# Designing a minibinder against dephospho-CoA kinase

This site on dephospho-CoA kinase from Halobacteriovorax sp. mixes aromatic and aliphatic side chains with charges of both signs. A binder has to cover nonpolar surface while compensating the polar groups it takes away from water.

Target sequence: MRTLKNKYISKTKEQRLYEQDIPTIGLTGGIATGKTSVSKYLEEKGLAVICADKLVKSIYAQPATIEFINQDYPSAIKNNEIDFKKLREIFFSDKEIQKKIEHYIYAKMPNAYLDAVSKFHDPGILIYDVPLLFEKGLDQKVDLSILVYASPEIQVKRLMNRDGISKELALNIISKQISIDEKKEKSDFIVDNSQTLENSFSQIDQLLELLLEN

Starting binder, 93 residues: RRPPLSRLFRELLRFLGGSPAAEEIYEIFVRLLDAGPEERRALRAQLVELLYEAAERGSPRFERAVFAFLFAMFGDEGSSPVFYFLYNAADDD

Folding the sequences together gives this model.
Amino acid sequence: MRTLKNKYISKTKEQRLYEQDIPTIGLTGGIATGKTSVSKYLEEKGLAVICADKLVKSIYAQPATIEFINQDYPSAIKNNEIDFKKLREIFFSDKEIQKKIEHYIYAKMPNAYLDAVSKFHDPGILIYDVPLLFEKGLDQKVDLSILVYASPEIQVKRLMNRDGISKELALNIISKQISIDEKKEKSDFIVDNSQTLENSFSQIDQLLELLLEN
Amino acid sequence: RRPPLSRLFRELLRFLGGSPAAEEIYEIFVRLLDAGPEERRALRAQLVELLYEAAERGSPRFERAVFAFLFAMFGDEGSSPVFYFLYNAADDD
């Protein structure tokens, strides 16, 4: 069992996200910085990774959520499952519906998180993979933060290629988050994913040796 | 007479090119600029429907780009994990 070295534990149980006894690392990034690849690598090394996007997906899969959506928006339900294309259409079409669904999902997040934690057998640390760590003030509720970094120029190029969009649209989308350079200033540790994935994984290996103990 | 267009909306029209929807979408945008709250809600729903119809007729890459435009135009809550999930779920197709 690997645990976080004592000098890096900065939060009490009461200060930590959902009052966890287990030291927690916040893993974040920016749009198109490659956080998902780093998160998967950490999972492959046997660490207890909780992914915020997977928590949201699990909430949408709950029968209660399907019923909640079906009451007002039955067109978004197909074969007793959510039709995400239709749900996105509804979500973009009406700001009040967007707020109603967001309120529902946020109310379910604490239990989804606790359920995900319970699936790990006696983990020595948790890694919370969350895109909006800083934007939602969650950095104040974890023991330390790791940023998966890529320069703004690389973010733009990667997003343009991924989505087949112009530079101007890519810049607009990236601007909806706190800038990656602002996140770099606020983060405790940086993994620079501007080069190869092998380079980033080497940085992760060195960082784990620094932060963790057996 | 045409009112000034935002940079983002001009890109959307250029991206749509000469598609059958482009003129109808332009007219909805013009009406949105002067619409009151109730008309704006109805026009937004019409715009989203037309963009979804255009996306369904296009390639998966074209569809992804249409969703990027929708996120840029209507994703003022872009700091929401729910909204990021919905936006990213388009990549799973």

All structures and outcomes here are computed predictions, untested by experiment. Each variant is made from the template, meaning the best design so far, and compared with it. Replacements are always in the binder.

## Helix 4 and its neighbours

Can F83A be regarded as beneficial for predicted engagement of the target?

Result: Yes, it is beneficial, and F83A enters the template. Alanine in helix 5 still touches target F91 and F92, as phenylalanine did, while binder D91 gains a salt bridge to target R88. Some other contacts lapse, but less bulk may let the helix settle better.

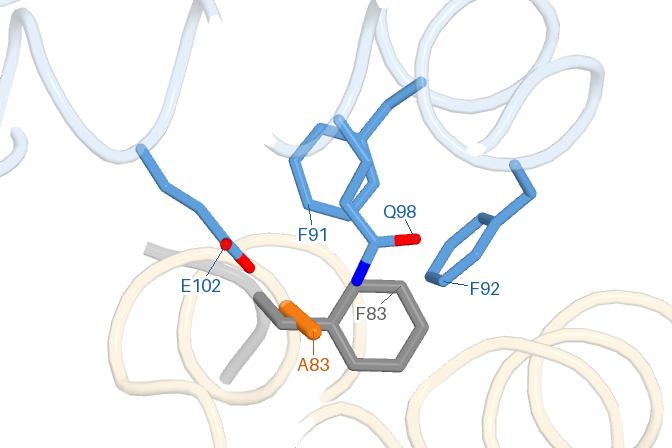
F83A beside target F91 and F92, with the old side chain gray, the new one orange and target residues blue. Throughout, dashed lines are the polar contacts of just the one model drawn; the discussion ignores those that don't recur across predictions.

Is the R44A/A72D/E77K variant predicted to be worse at binding than the template?

Result: Yes, far worse, and it cannot be placed reliably on the target. In the template, binder R44 hydrogen-bonds to target Q98 and the F92 backbone, binder A72 lies against target I173, and binder E77 has no steady partner. Losing the arginine or setting a charge beside isoleucine could each be costly.

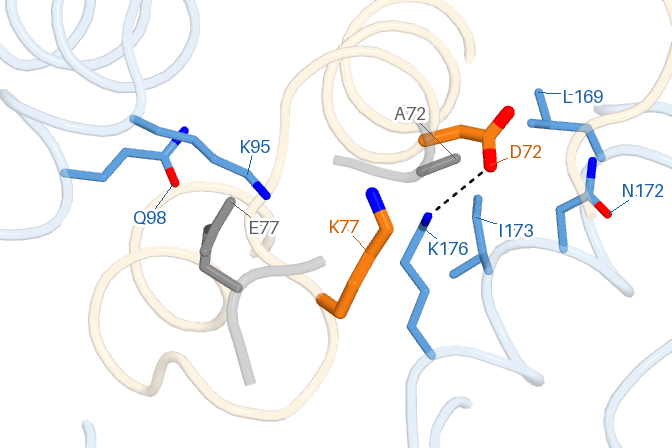
A72D and E77K, with target K95, Q98, L169, I173 and K176.

What is the call on R64L/F69N/S79Q: keep, cut, or indifferent?

Result: Cut; predicted binding worsens greatly, and no dependable complex emerges. The variant gives up binder R64, which pairs with target D163, and binder F69, which covers target L169. Binder S79 only grazes the target. Both ionic and nonpolar losses may contribute.

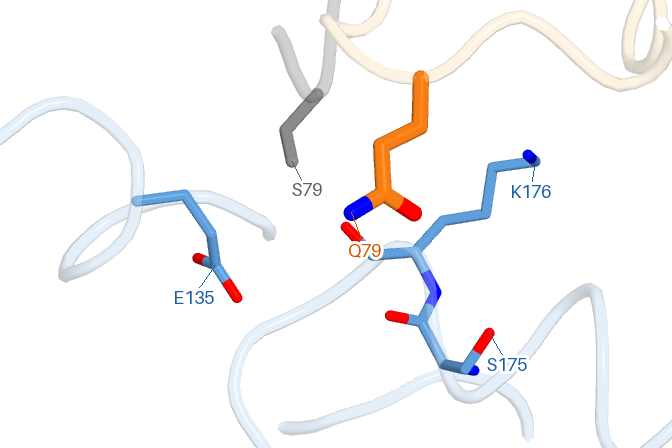
S79Q laid onto the earlier design's pose, with target E135, S175 and K176.

Suppose you might order F67Y/F71Y/N88E. Is it expected to bind better or worse than the template?

Result: Better; expected binding improves, and all three replacements carry forward. The tyrosines retain contact with target R88 and I173, respectively, while binder position 88 trades a hydrogen bond to target R162 for a salt bridge. Charge pairing is a plausible reason, though no replacement is isolated.

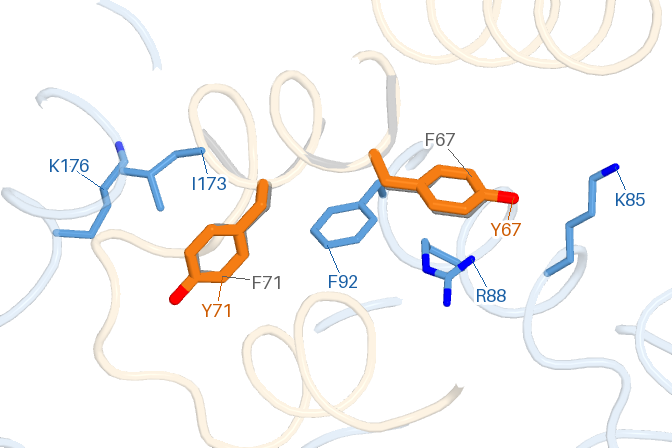
F67Y and F71Y among target K85, R88, F92, I173 and K176.

## Helix 5, the preceding loop and their surroundings

True or false: with P81F, the binder is no longer predicted to bind as well as the template.

Result: False; it is predicted to bind better, and P81F joins the template. Proline touches target Y106, L132 and K136. Phenylalanine keeps these, reaches target V130, P131 and L138, and hydrogen-bonds through its backbone to target Y106. The ring probably fills a largely nonpolar recess that proline leaves partly empty.

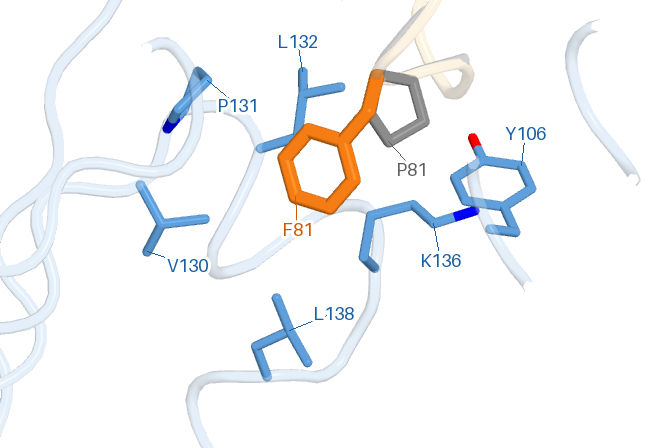
P81F with target Y106, V130, P131, L132, K136 and L138.

Can A65V/A72N/D76L be regarded as beneficial for modelled engagement?

Result: No, it is strongly detrimental. Valine firms up a faint contact with target I165, asparagine adds target L169, and leucine removes a like charge near target E102. However, binder R44 loses its hydrogen bond to target Q98, and binder A83 leaves target F92. These mixed changes do not explain so large a drop.

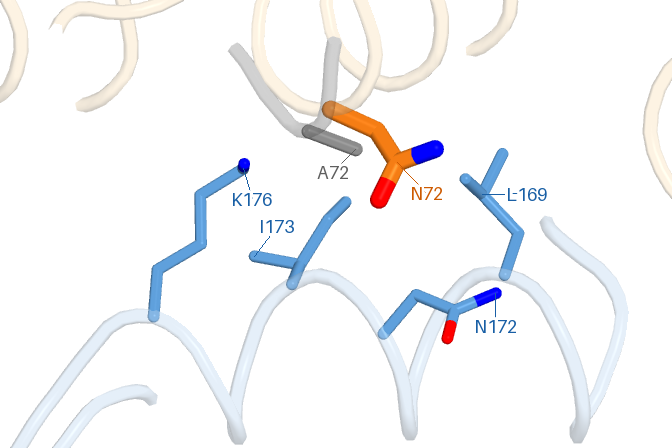
A72N with target L169, N172, I173 and K176.

Is the E56N variant computed to be worse at binding than the template?

Result: No, it is about equivalent, and the template stays. Binder E56 in helix 3 only brushes target K85, and asparagine finds no lasting partner, so this charge seems to contribute little.

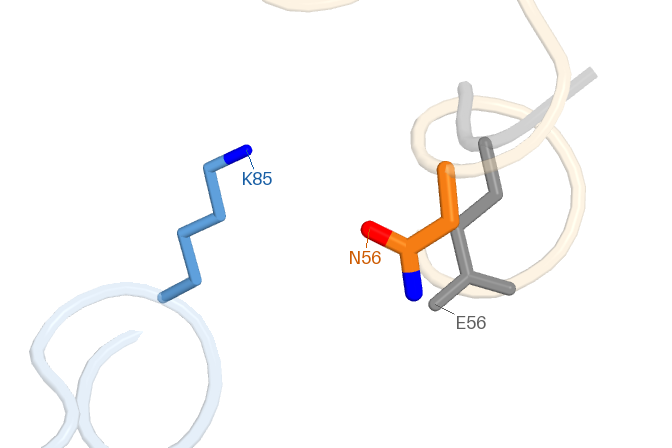
E56N with target K85.

Keep, cut, or indifferent: what is the call on V82L?

Result: Cut; modelled binding worsens. Valine sits against target F91, E102 and I105, and leucine additionally reaches target V56 and I101. Meanwhile binder R44 and Y52 lose hydrogen bonds, and binder F74 leaves target F92. The longer side chain may wedge neighbouring surfaces apart.

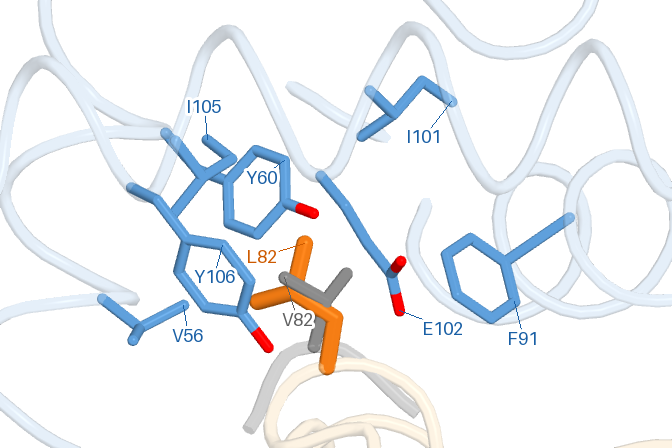
V82L among target V56, F91, I101, E102 and I105.

You are weighing an order for A65R/Y71D/F74M. Is it predicted to bind better or worse than the template?

Result: Worse; predicted binding drops sharply, leaving the binder's placement uncertain. In the template, binder A65 makes only glancing contact, but binder Y71 rests on target I173 and K176, and binder F74 on target F92. Removing both rings, one in favor of a carboxylate, plausibly undermines helix 4's contact face.

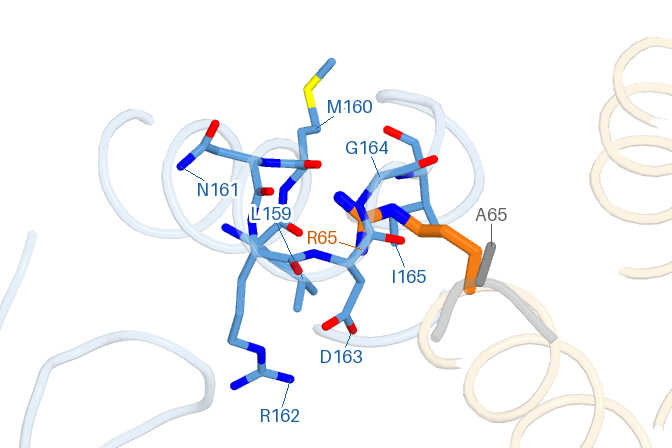
A65R laid onto the earlier design's pose, with target L159 through I165.

True or false: with E11F/D76E/S80M, modelled binding falls short of the template's.

Result: True, and by a wide margin. Binder E11 and S80 hydrogen-bond to target S166 and E102, respectively, and their nonpolar successors lose those bonds. Methionine instead meets target I31, L132, K176 and Q177, while binder E76 scarcely reaches the target. The new packing may not repay the lost polar contacts.

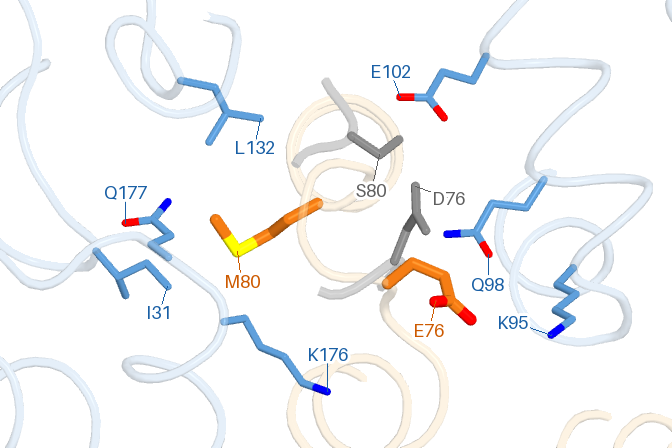
S80M and D76E, with target I31, Q98, E102, L132, K176 and Q177.

## Side chains along helices 4 and 5

Does F85Y count as beneficial for predicted engagement of the target?

Result: No, it is detrimental. Both rings touch target D53, V56, K57 and Y60, but tyrosine loses target F84, and binder R44 and Y52 lose hydrogen bonds. The added hydroxyl may be hard to accommodate without shifting the binder.

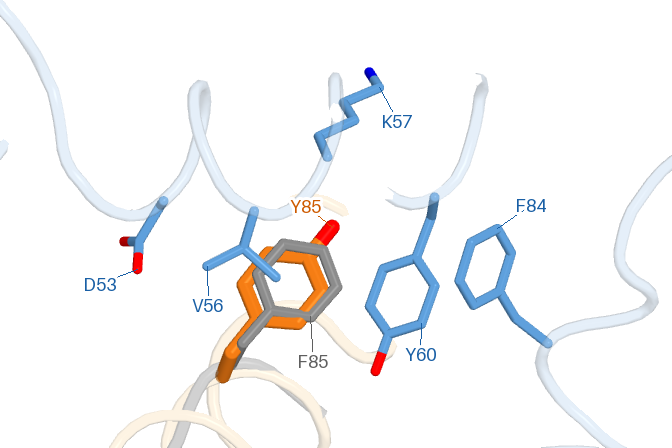
F85Y among target D53, V56, K57, Y60 and F84.

Is the E88D variant expected to be worse at binding than the template?

Result: No, it is roughly equivalent, and the template keeps E88. Either acid forms a salt bridge with target R162, suggesting that side-chain length matters little as long as the charges meet.

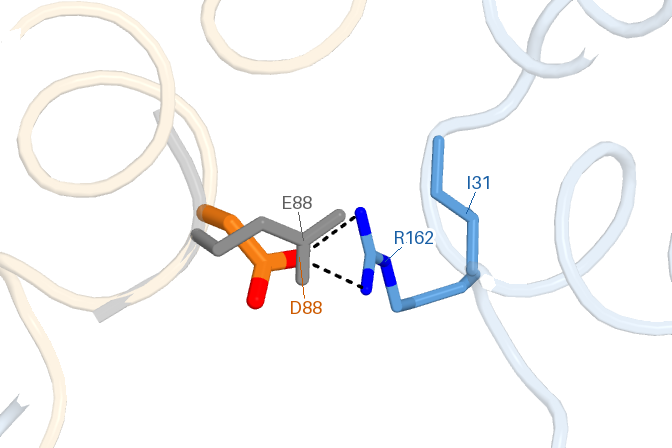
E88D with target I31 and R162.

What is the call on L70Q/E77G/F81Y: keep, cut, or indifferent?

Result: Cut; computed binding is far worse, with no trustworthy bound arrangement. Binder L70 touches target F92 in the template, and binder E77 just skims target K176. Tyrosine would bring a hydroxyl into the recess around target V130 and L138, and glycine could loosen the loop, but the three effects cannot be separated.

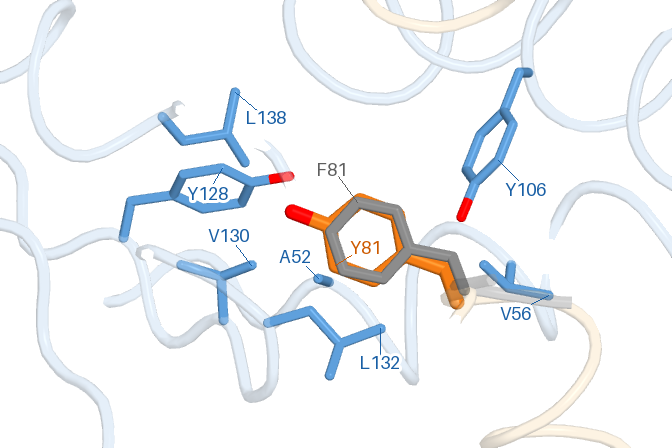
F81Y with target Y106, Y128, V130, L132 and L138.

Before ordering A65R/L70S/Y84L, should you expect better or worse binding than the template's?

Result: Better; predicted binding improves, and this variant becomes the template. Where alanine hardly made contact, arginine lies along target G164 and I165 and hydrogen-bonds to the G164 backbone. Serine still touches target F92, and leucine adds target L132 to tyrosine's contact with target P131. Credit belongs to the set, especially as A65R also appeared in a much poorer variant.

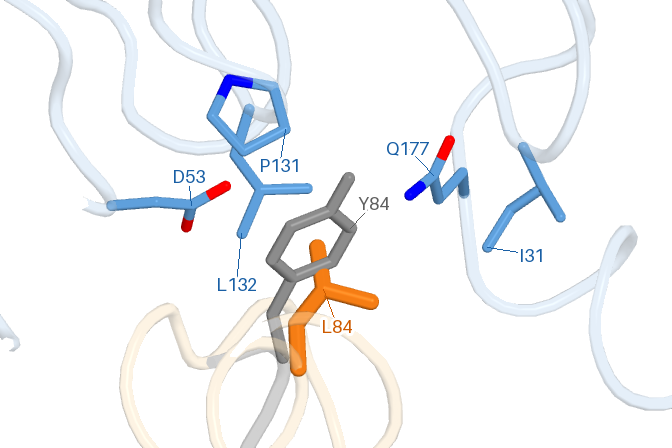
Y84L with target I31, D53, P131, L132 and Q177.

## Contacts around the polar rim

True or false: with E11D/E63K/S80E, the binder is no longer expected to bind as well as the template.

Result: True, it is expected to bind less well. The shorter aspartate loses the hydrogen bond to target S166. Lysine turns a salt bridge with target K85 into a meeting of like charges, and glutamate puts an acid beside target E102, where serine offered a hydrogen bond. Repulsion probably contributes.

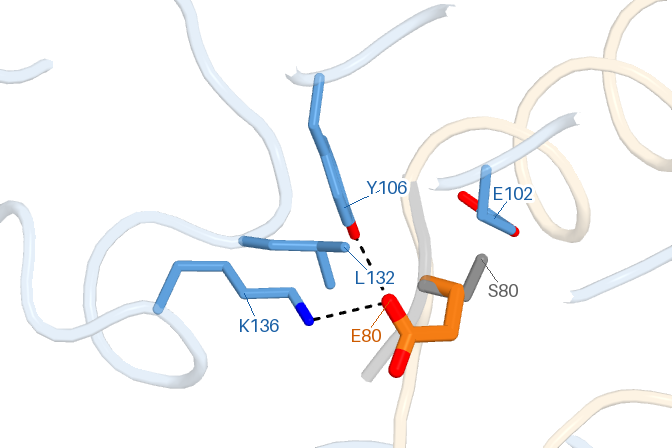
S80E with target E102, Y106, L132 and K136.

Can A45P be regarded as beneficial for computed engagement?

Result: No, it is detrimental. Either residue only grazes target S93, but binder R41 loses its salt bridge to target D94, and helix 5 sheds some contact. Proline lacks a backbone amide hydrogen and may distort helix 3, displacing its neighbours.

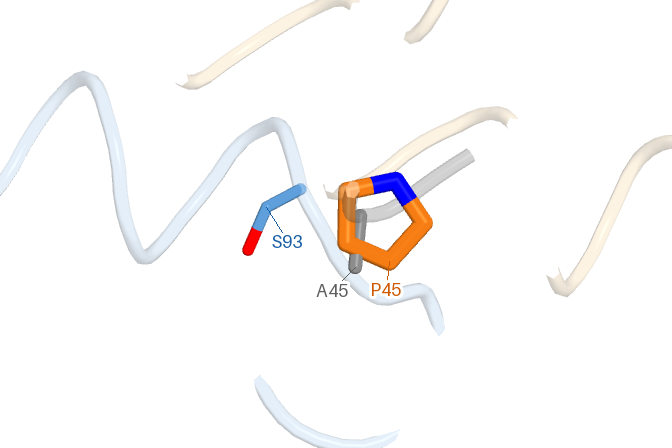
A45P with target S93.

Is the F74N variant predicted to be worse at binding than the template?

Result: Yes, it is worse. Asparagine stays against target F92 and makes hydrogen bonds with target K95 and Q98, but binder R44 now lies near the like charge of target K95. A small amide probably cannot replace the ring's nonpolar contact with target F92.

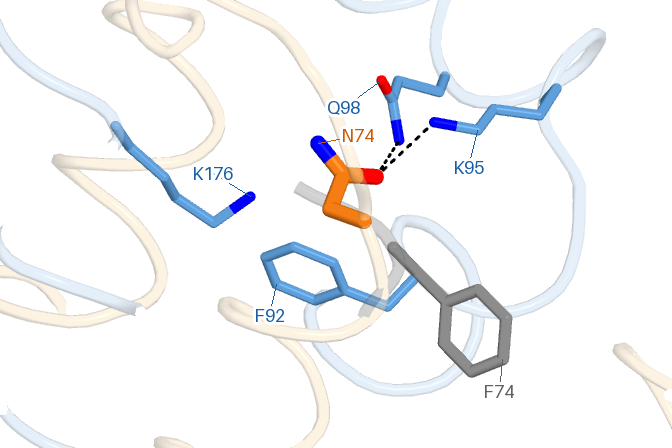
F74N with target F92, K95, Q98 and K176.

## The whole interface

The best design carries A65R/F67Y/L70S/F71Y/P81F/F83A/Y84L/N88E. It is predicted to bind far better than the start, and its interface is modelled with confidence.

Final sequence: RRPPLSRLFRELLRFLGGSPAAEEIYEIFVRLLDAGPEERRALRAQLVELLYEAAERGSPRFERRVYAFSYAMFGDEGSSFVALFLYEAADDD

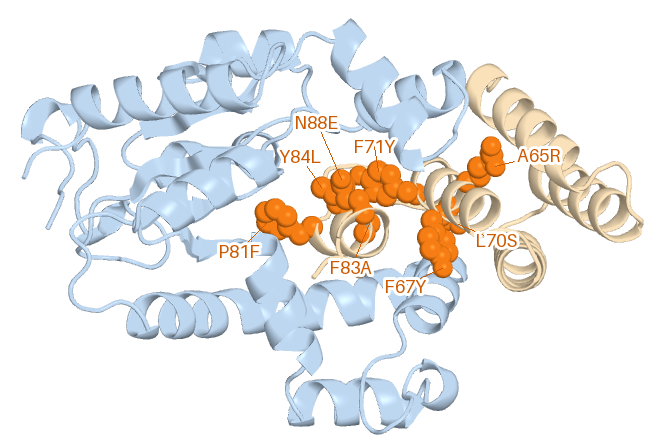
The final complex, with the target pale blue, the binder pale orange and side chains that differ from the start as orange spheres.

The predictions favor a closely fitted nonpolar face on binder helix 5: phenylalanine at 81 against target Y106, P131 and L132, valine at 82 against target F91 and I105, alanine at 83 beside target F91 and F92, and phenylalanine at 85 against target V56, Y60 and F84. On binder helix 4 they favor phenylalanine at 74 against target F92. Binder R65, Y67, S70, Y71 and L84 are supported only in combinations.

Around this core, the predictions favor complementary polar groups. Either acid serves at binder position 88, opposite target R162. The best model also pairs binder E63 with target K85, binder R41 with target D94 and binder R64 with target D163, while binder E11, R44 and S80 hydrogen-bond to target S166, Q98 and E102, respectively.

In the binder, the predictions argue against extra bulk at 82 or 83, a hydroxyl on the ring at 85, a small amide at 74 and proline at 45. Less certainly, because the evidence comes from combined replacements, they also discourage tyrosine at 81, aspartate at 71, larger polar residues at 72, and like charges facing target K85 or E102.